# Reshaping a minibinder for ARL2

The target is ADP-ribosylation factor-like protein 2 (ARL2), a small GTPase. Its site combines hydrophobic and aromatic side chains from strands, a loop and a neighbouring helix with polar and charged groups.

Target sequence: MGLYTIIKKQRRKDKEIRILMLGLDNAGKSTIVKKISGEDVTTISPTVGFNIKTLIWDCYKLNIWDIGGQKVLRGYWRNYFECTDAIVWTVDLTDRMRVKECCEVLKILLKEDRLLGTSLLILGNKCDMESGMDIEELKSYLELEDITSHSYNIFKVSALLGLKLYDAFKWLIEDIEKKKYRS

Starting binder, 64 residues: NKEVERLYKEMKEEIARLSKEAQELLEKYGGDEKVGYLIHRYYIRKIFKSHDEYNRMIDEARNQ

The predicted pose of the binder on its target:
């Protein structure tokens, strides 16, 4: 009776995942967060450059921190790194002018000691736009073959149309599960 | 349930309060890069702690 309730409570607590949504400004992060499949629980939108969305996705409680990507805010990103299970790196597939900057910022991010061992999901957003980069261009521009510090995957998505977001987050949650819940 | 709803409301209000305090101090003193960084770090840590504490209380209330 009390013991069974305690066990269920621990299993539910152990299913809590913290995700940090990062990327350059205008990458479409907020739209992605709105389109993630799941049972909405709460959204907190304070005035200091981040939003928190909590949702139930399958048996997991996802705490998603959507952090502002403007250049002047990037110096503050490290204040969010503590206890993060995963980074979602969002790239605008139509923004070839800034893809090199995107690569440089990502490389700096992945050197952070507090993010070692986190899962990395790379989302190429706006795949509904005809002129955008394809997946091979994006892999090349981001120099993904050089990443050895993190398990990662990459998906082309459309936040506007909801394309491939479920598949992308399914991979992410499975990758986190392997690291967090295996003995 | 009414306790869970109350806790969510309290969490939102507390985080909004902390965010407003942070914004006011950043507007006033954030022109100095080091000061701005320390103000932001202080308040994000408080918001992070508050969010975790309320989520624990909500989970406990939901399982009661």
């Amino acid at each position: 009776m009390g013991l069974y309730t305690i066990i269920k409570k621990q299993r539910r607590k152990d299913k809590e995942i913290r995700i940090l949504m990062l990327g350059l400004d205008n990458a479409g992060k907020s739209t992605i967060v709105k389109k993630i499949s799941g049972e909405d629980v709460t959204t907190i939108s304070p005035t200091v450059g981040f939003n928190i969305k909590t949702l139930i996705w399958d048996c997991y409680k996802l705490n998603i921190w959507d952090i502002g990507g403007q250049k002047v805010l990037r110096g503050y990103w490290r204040n969010y790194f503590e206890c993060t299970d995963a980074i979602v790196w969002t790239v605008d597939l139509t923004d070839r002018m800034r893809v090199k900057e995107c690569c440089e910022v990502l490389k700096i991010l992945l050197k952070e000691d507090r993010l070692l061992g986190t899962s990395l999901l790379i989302l190429g957003n706006k795949c509904d736009m005809e002129s955008g980069m394809d997946i091979e261009e994006l892999k090349s521009y981001l120099e993904l073959e050089d990443i050895t510090s993190h398990s990662y995957n990459i998906f082309k998505v459309s936040a506007l149309l909801g394309l491939k977001l479920y598949d992308a987050f399914k991979w992410l949650i499975e990758d986190i599960e392997k690291k967090k819940y295996r003995s | 349930n009414k306790e869970v709803e109350r806790l969510y409301k309290e969490m939102k209000e507390e985080i909004a309060r902390l965010s407003k305090e942070a914004q006011e101090l950043l507007e006033k003193y954030g022109g100095d890069e080091k000061v701005g960084y320390l103000i932001h770090r202080y308040y994000i840590r408080k918001i992070f702690k508050s969010h975790d504490e309320y989520n624990r209380m909500i989970d406990e209330a939901r399982n009661q």

The binder's first helix lies against target Val41 to Val48. Its second covers target Phe50, Trp65 and Tyr80. All structures and binding outcomes here are computed, and none has been measured.

Each candidate is compared with the baseline, the best design so far. Mutations carry forward only when they improve on it.

## Methionine in place of Phe48

What happens to binding with methionine in place of the binder's Phe48? It is predicted to improve, and Met48 joins the baseline.

This second-helix residue keeps its contacts with target Arg18 and Trp65 and adds Tyr80, perhaps because a flexible chain fits among them better than a rigid ring. The gain comes despite binder Ser19 losing hydrogen bonds to target Thr47 and Val48.

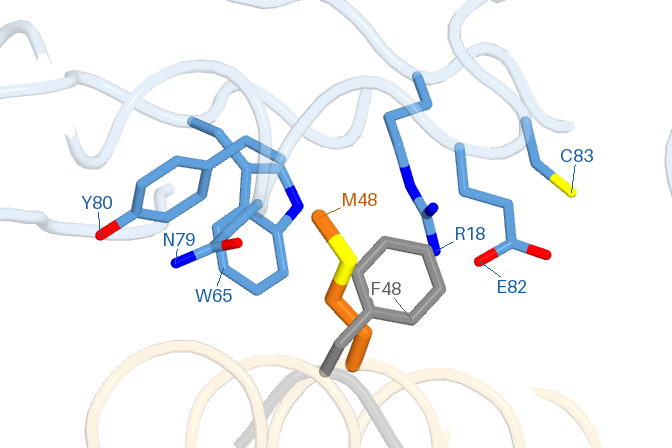
Methionine (orange) in place of Phe48 (gray), with target residues in blue, including Arg18, Trp65 and Tyr80. The close-ups each come from a single predicted structure, whose polar contacts are dashed; the text counts only contacts that most of the models share.

## Alanine in place of Ser19, threonine in place of Asp59

How do alanine at binder position 19 and threonine at 59 rate together? Most likely beneficial, by prediction, and both are kept.

In the first helix, Ala19 rests against target Pro46 and Val48, where serine only grazed the surface. In the second, Thr59 gives up a salt bridge to target Lys61 but removes a negative charge near target Glu16. Better packing or less repulsion could explain the gain, and this candidate cannot separate them.

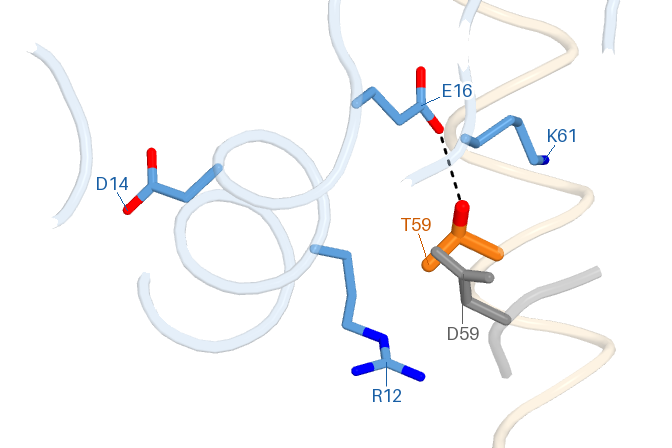
Threonine in place of Asp59, near target Glu16 and Lys61.

## Serine in place of Asn55

Is the binder improved by serine in place of Asn55? Apparently not: predicted binding is about the same, so asparagine stays.

Serine turns glancing second-helix contacts into hydrogen bonds with target Glu16 and Lys61. These may only repay the cost of displacing water.

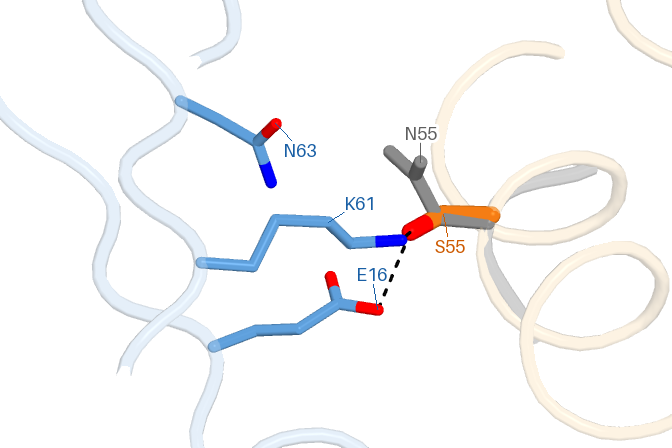
Serine in place of Asn55, with target Glu16, Lys61 and Asn63.

## Glutamate in place of Tyr37

Is complex formation favoured or disfavoured by glutamate in place of the binder's Tyr37? Neither, in the model, and the baseline stands.

This second-helix tyrosine lies against target Tyr76, Arg78 and Asn79, hydrogen bonding to the last. Glutamate keeps Tyr76, loses Asn79 and forms a salt bridge with Arg78, apparently an even trade.

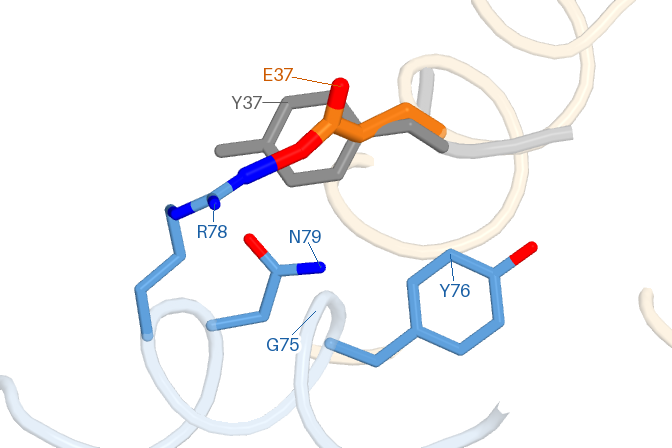
Glutamate in place of Tyr37, beside target Tyr76, Arg78 and Asn79.

## Methionine in place of Ile44

Would the binder bind better or worse with methionine in place of its Ile44? Worse, by prediction, so isoleucine stays.

From the second helix, both side chains meet target Phe50, Asn79 and Tyr80. Methionine also reaches target Trp65, but binder Ile47 loses that contact, suggesting that the longer chain displaces its neighbour.

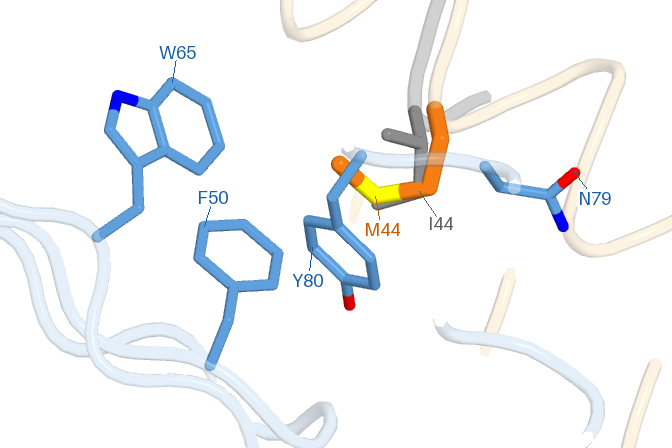
Methionine in place of binder Ile44, among target Phe50, Trp65 and Tyr80.

## Histidine in place of Lys12

What does histidine in place of the binder's Lys12 do to affinity? It sharply lowers predicted affinity and is dropped.

The first-helix lysine leans on target Ile44, probably through its long hydrocarbon stem. The candidate cannot be placed reliably on the target, so its contacts offer no explanation.

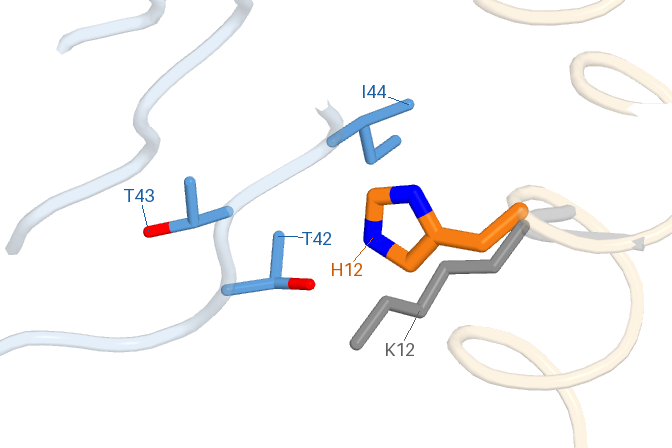
Histidine in place of Lys12, overlaid on the baseline's pose beside target Thr42, Thr43 and Ile44.

## Tyrosine in place of Met48

What happens with tyrosine in place of the binder's Met48? Predicted binding gets much weaker, and methionine remains.

Tyrosine touches target Trp65, Tyr80 and Glu82 and hydrogen bonds to Tyr80's backbone. However, it loses target Arg18, and binder His51 loses Trp65. The bulky ring may disturb more than its hydrogen bond repays.

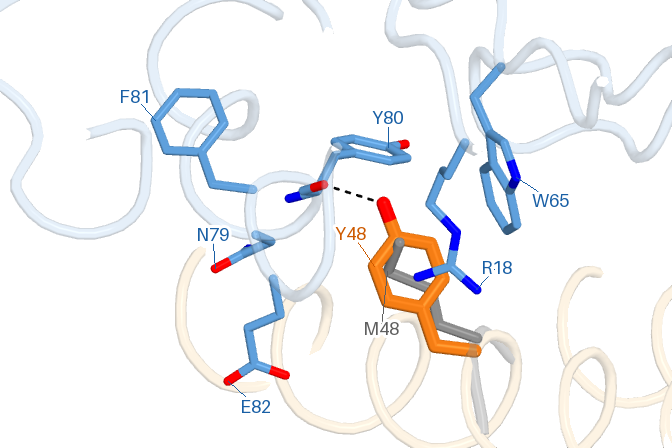
Tyrosine in place of Met48, with target Arg18, Trp65, Tyr80 and Glu82.

## Phenylalanine in place of Ile15

How does phenylalanine in place of the binder's Ile15 rate? Very harmful, the prediction suggests, so it is discarded.

This first-helix position keeps target Ile44 and gains Ile52, yet binder Ile47 parts from target Trp65. Extra bulk here may unseat the other helix.

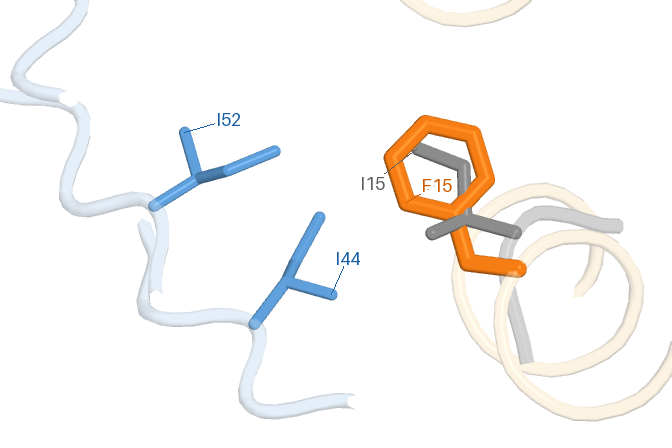
Phenylalanine in place of Ile15, near target Ile44 and Ile52.

## Glutamate in place of Asn63

Is the binder improved by glutamate in place of its Asn63? It appears not; computed binding hardly changes, and the baseline holds.

At the end of the second helix, asparagine has no lasting partner. Glutamate reaches target Lys9, a contact perhaps too peripheral to matter.

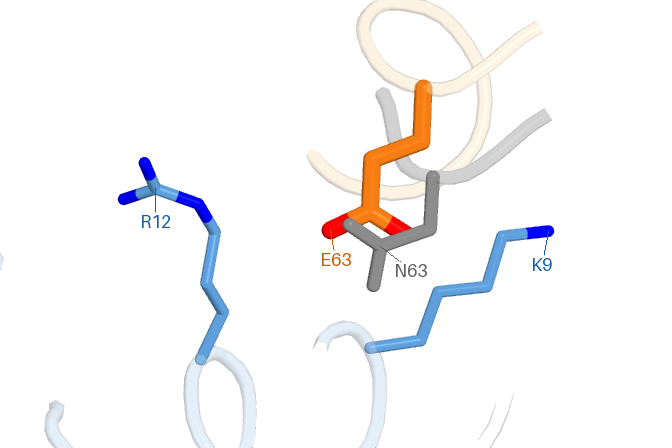
Glutamate in place of binder Asn63, near target Lys9 and Arg12.

## Valine in place of Met48

Does valine in place of the binder's Met48 favour or disfavour the complex? It is predicted to disfavour it and is not kept.

Valine retains target Trp65 but loses Arg18 and Tyr80. Together with the aromatic variants, this suggests that the position needs both reach and flexibility.

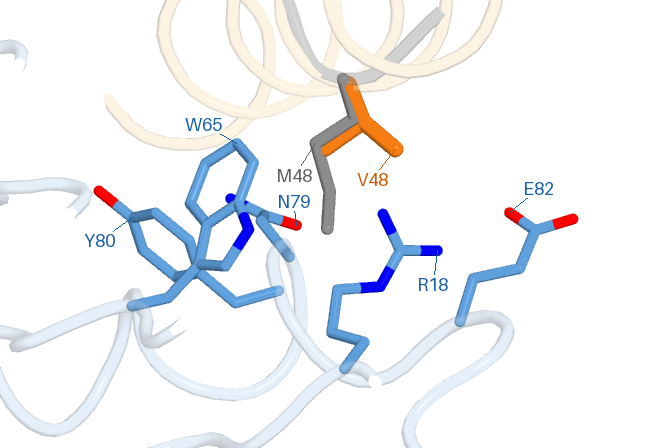
Valine in place of Met48, with target Arg18, Trp65 and Tyr80.

## Glycine in place of Glu60

Would binding be better or worse with glycine in place of the binder's Glu60? Neither: it is expected to be similar, and glutamate stays.

Neither residue contacts the target consistently, and glycine's flexibility may cost little this late in the second helix.

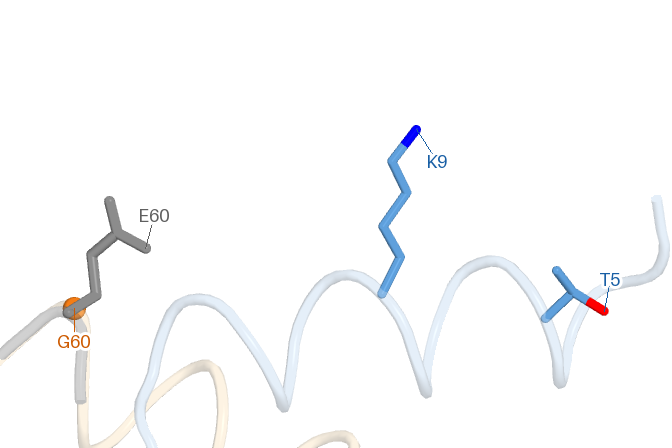
Glycine in place of Glu60, with target Thr5 and Lys9.

## Valine in place of Ile15

What does valine in place of the binder's Ile15 do to affinity? It leaves predicted affinity roughly unchanged, so isoleucine remains.

Valine is shorter but similarly branched and hydrophobic, and it preserves the contact with target Ile44.

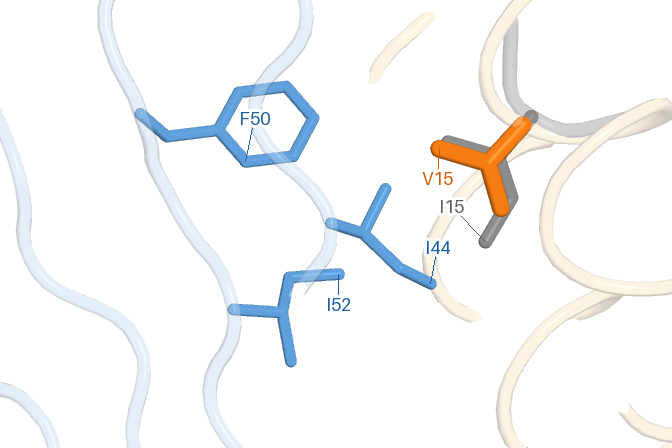
Valine in place of Ile15, beside target Ile44, Phe50 and Ile52.

## Phenylalanine in place of Met11, glutamine in place of Tyr37

What happens with phenylalanine at binder position 11 and glutamine at 37? Modelled binding weakens, and neither is kept.

First-helix Phe11 loses methionine's contact with target Ile44. Gln37 keeps target Tyr76 and the Asn79 hydrogen bond and adds a bond to Gly75's backbone, but loses Arg78. Binder Met48 also leaves target Arg18. Either mutation, or both, could be responsible.

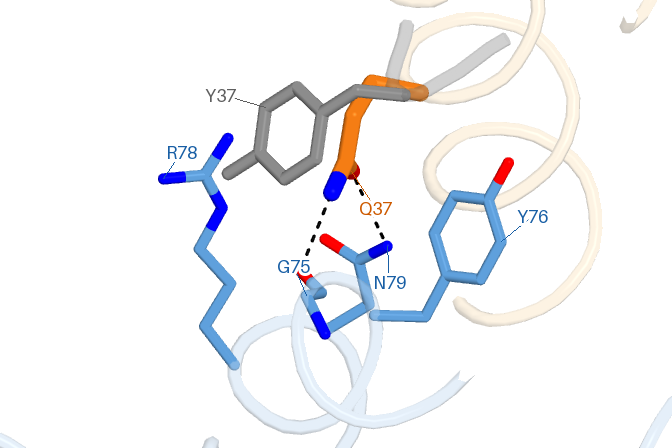
Glutamine in place of Tyr37, with target Gly75, Tyr76, Arg78 and Asn79.

## Leucine in place of Ala22

How does leucine in place of the binder's Ala22 rate? Beneficial in the prediction, and Leu22 enters the baseline.

Alanine makes no consistent contact, whereas leucine reaches from the first helix to Val48 in the target's loop, plausibly burying more hydrophobic surface.

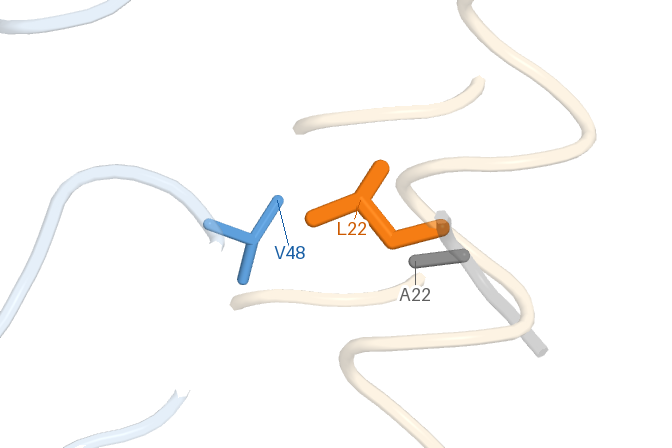
Leucine in place of Ala22, beside target Val48.

## Tryptophan in place of Ile44

Is the binder improved by tryptophan in place of its Ile44? No: predicted binding worsens greatly, and isoleucine is retained.

Tryptophan keeps target Phe50 and Tyr80, adding Ile52, Trp65 and a hydrogen bond to Asn79's backbone. Meanwhile binder Ile47 loses Trp65 and binder Met48 loses Tyr80. As with methionine here, new contacts seem to come at the neighbours' expense.

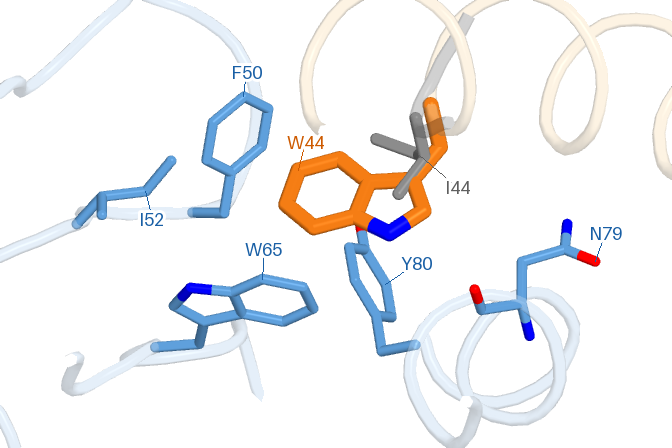
Tryptophan in place of binder Ile44, among target Phe50, Ile52, Trp65 and Tyr80.

## Aspartate in place of Ile15

Is the complex favoured or disfavoured by aspartate in place of the binder's Ile15? Disfavoured, as modelled, so the baseline is unchanged.

The binder shifts: its positions 11, 12 and 15 lose target Ile44, and its Tyr8 loses target Thr42. A charge probably suits this hydrophobic patch poorly, and new second-helix contacts do not compensate.

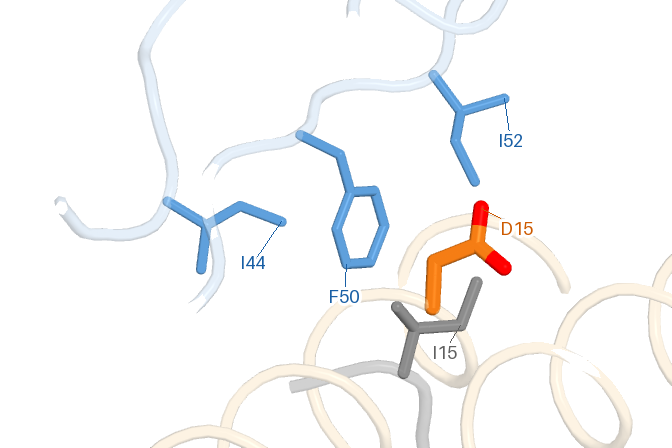
Aspartate in place of Ile15, near target Ile44, Phe50 and Ile52.

## Glutamine in place of Asn55

What does glutamine in place of the binder's Asn55 do to affinity? It raises predicted affinity and is kept.

In this baseline, asparagine touches target Lys61 and hydrogen bonds to target Asn63. Glutamine bonds to target Thr54, Lys61 and Asn63. Its length may give better geometry across these strands than asparagine or serine can.

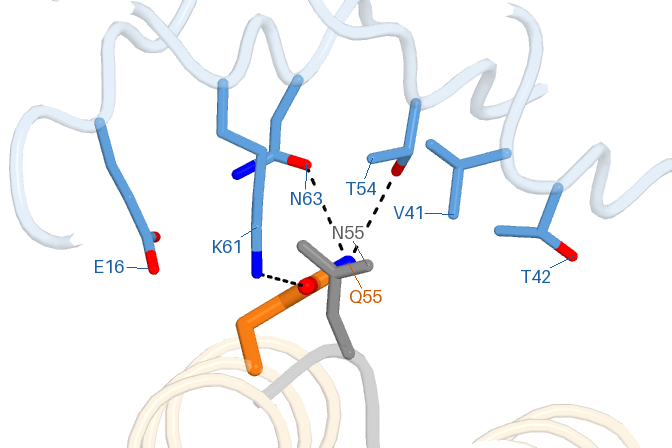
Glutamine in place of Asn55, with target Thr54, Lys61 and Asn63.

## The resulting design and what ARL2 wants

The best design carries Ala19, Leu22, Met48, Gln55 and Thr59, and is predicted to bind far better than the start.

Final sequence: NKEVERLYKEMKEEIARLAKELQELLEKYGGDEKVGYLIHRYYIRKIMKSHDEYQRMITEARNQ

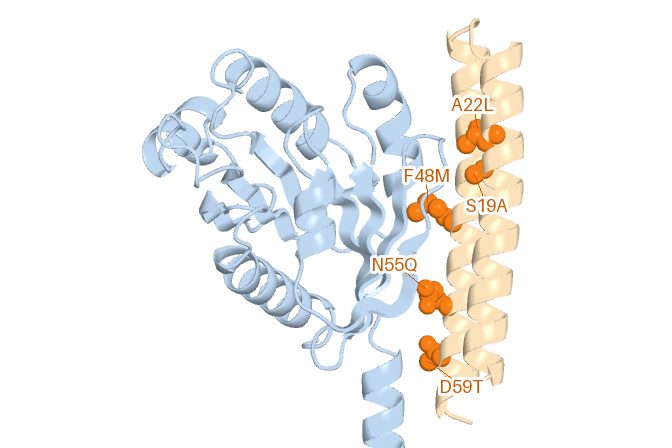
The final complex, with the target pale blue, the binder pale orange and the mutated side chains as orange spheres.

Over target Phe50, Trp65 and Tyr80, the predictions favour hydrophobic binder residues that leave each other room: Ile44, Ile47 and a long, flexible Met48, flanked by His51. On the first helix they favour isoleucine or valine at 15, alongside Met11 and Lys12, against target Ile44, with Ala19 and Leu22 on the target's loop.

Among polar contacts, they favour glutamine at binder position 55, while 37 accepts tyrosine or glutamate. Neutral Thr59 is supported only together with Ala19. Binder His40 hydrogen bonds to target Asn79 and Tyr80, and binder Asp52 pairs with target Arg18, though neither is tested by mutation. Binder positions 60 and 63 appear tolerant.

The predictions argue against methionine or tryptophan at binder position 44, rings or a short chain at 48, a ring or negative charge at 15, and histidine at 12. An added contact seems a poor bargain when it costs a neighbour its hold on target Trp65.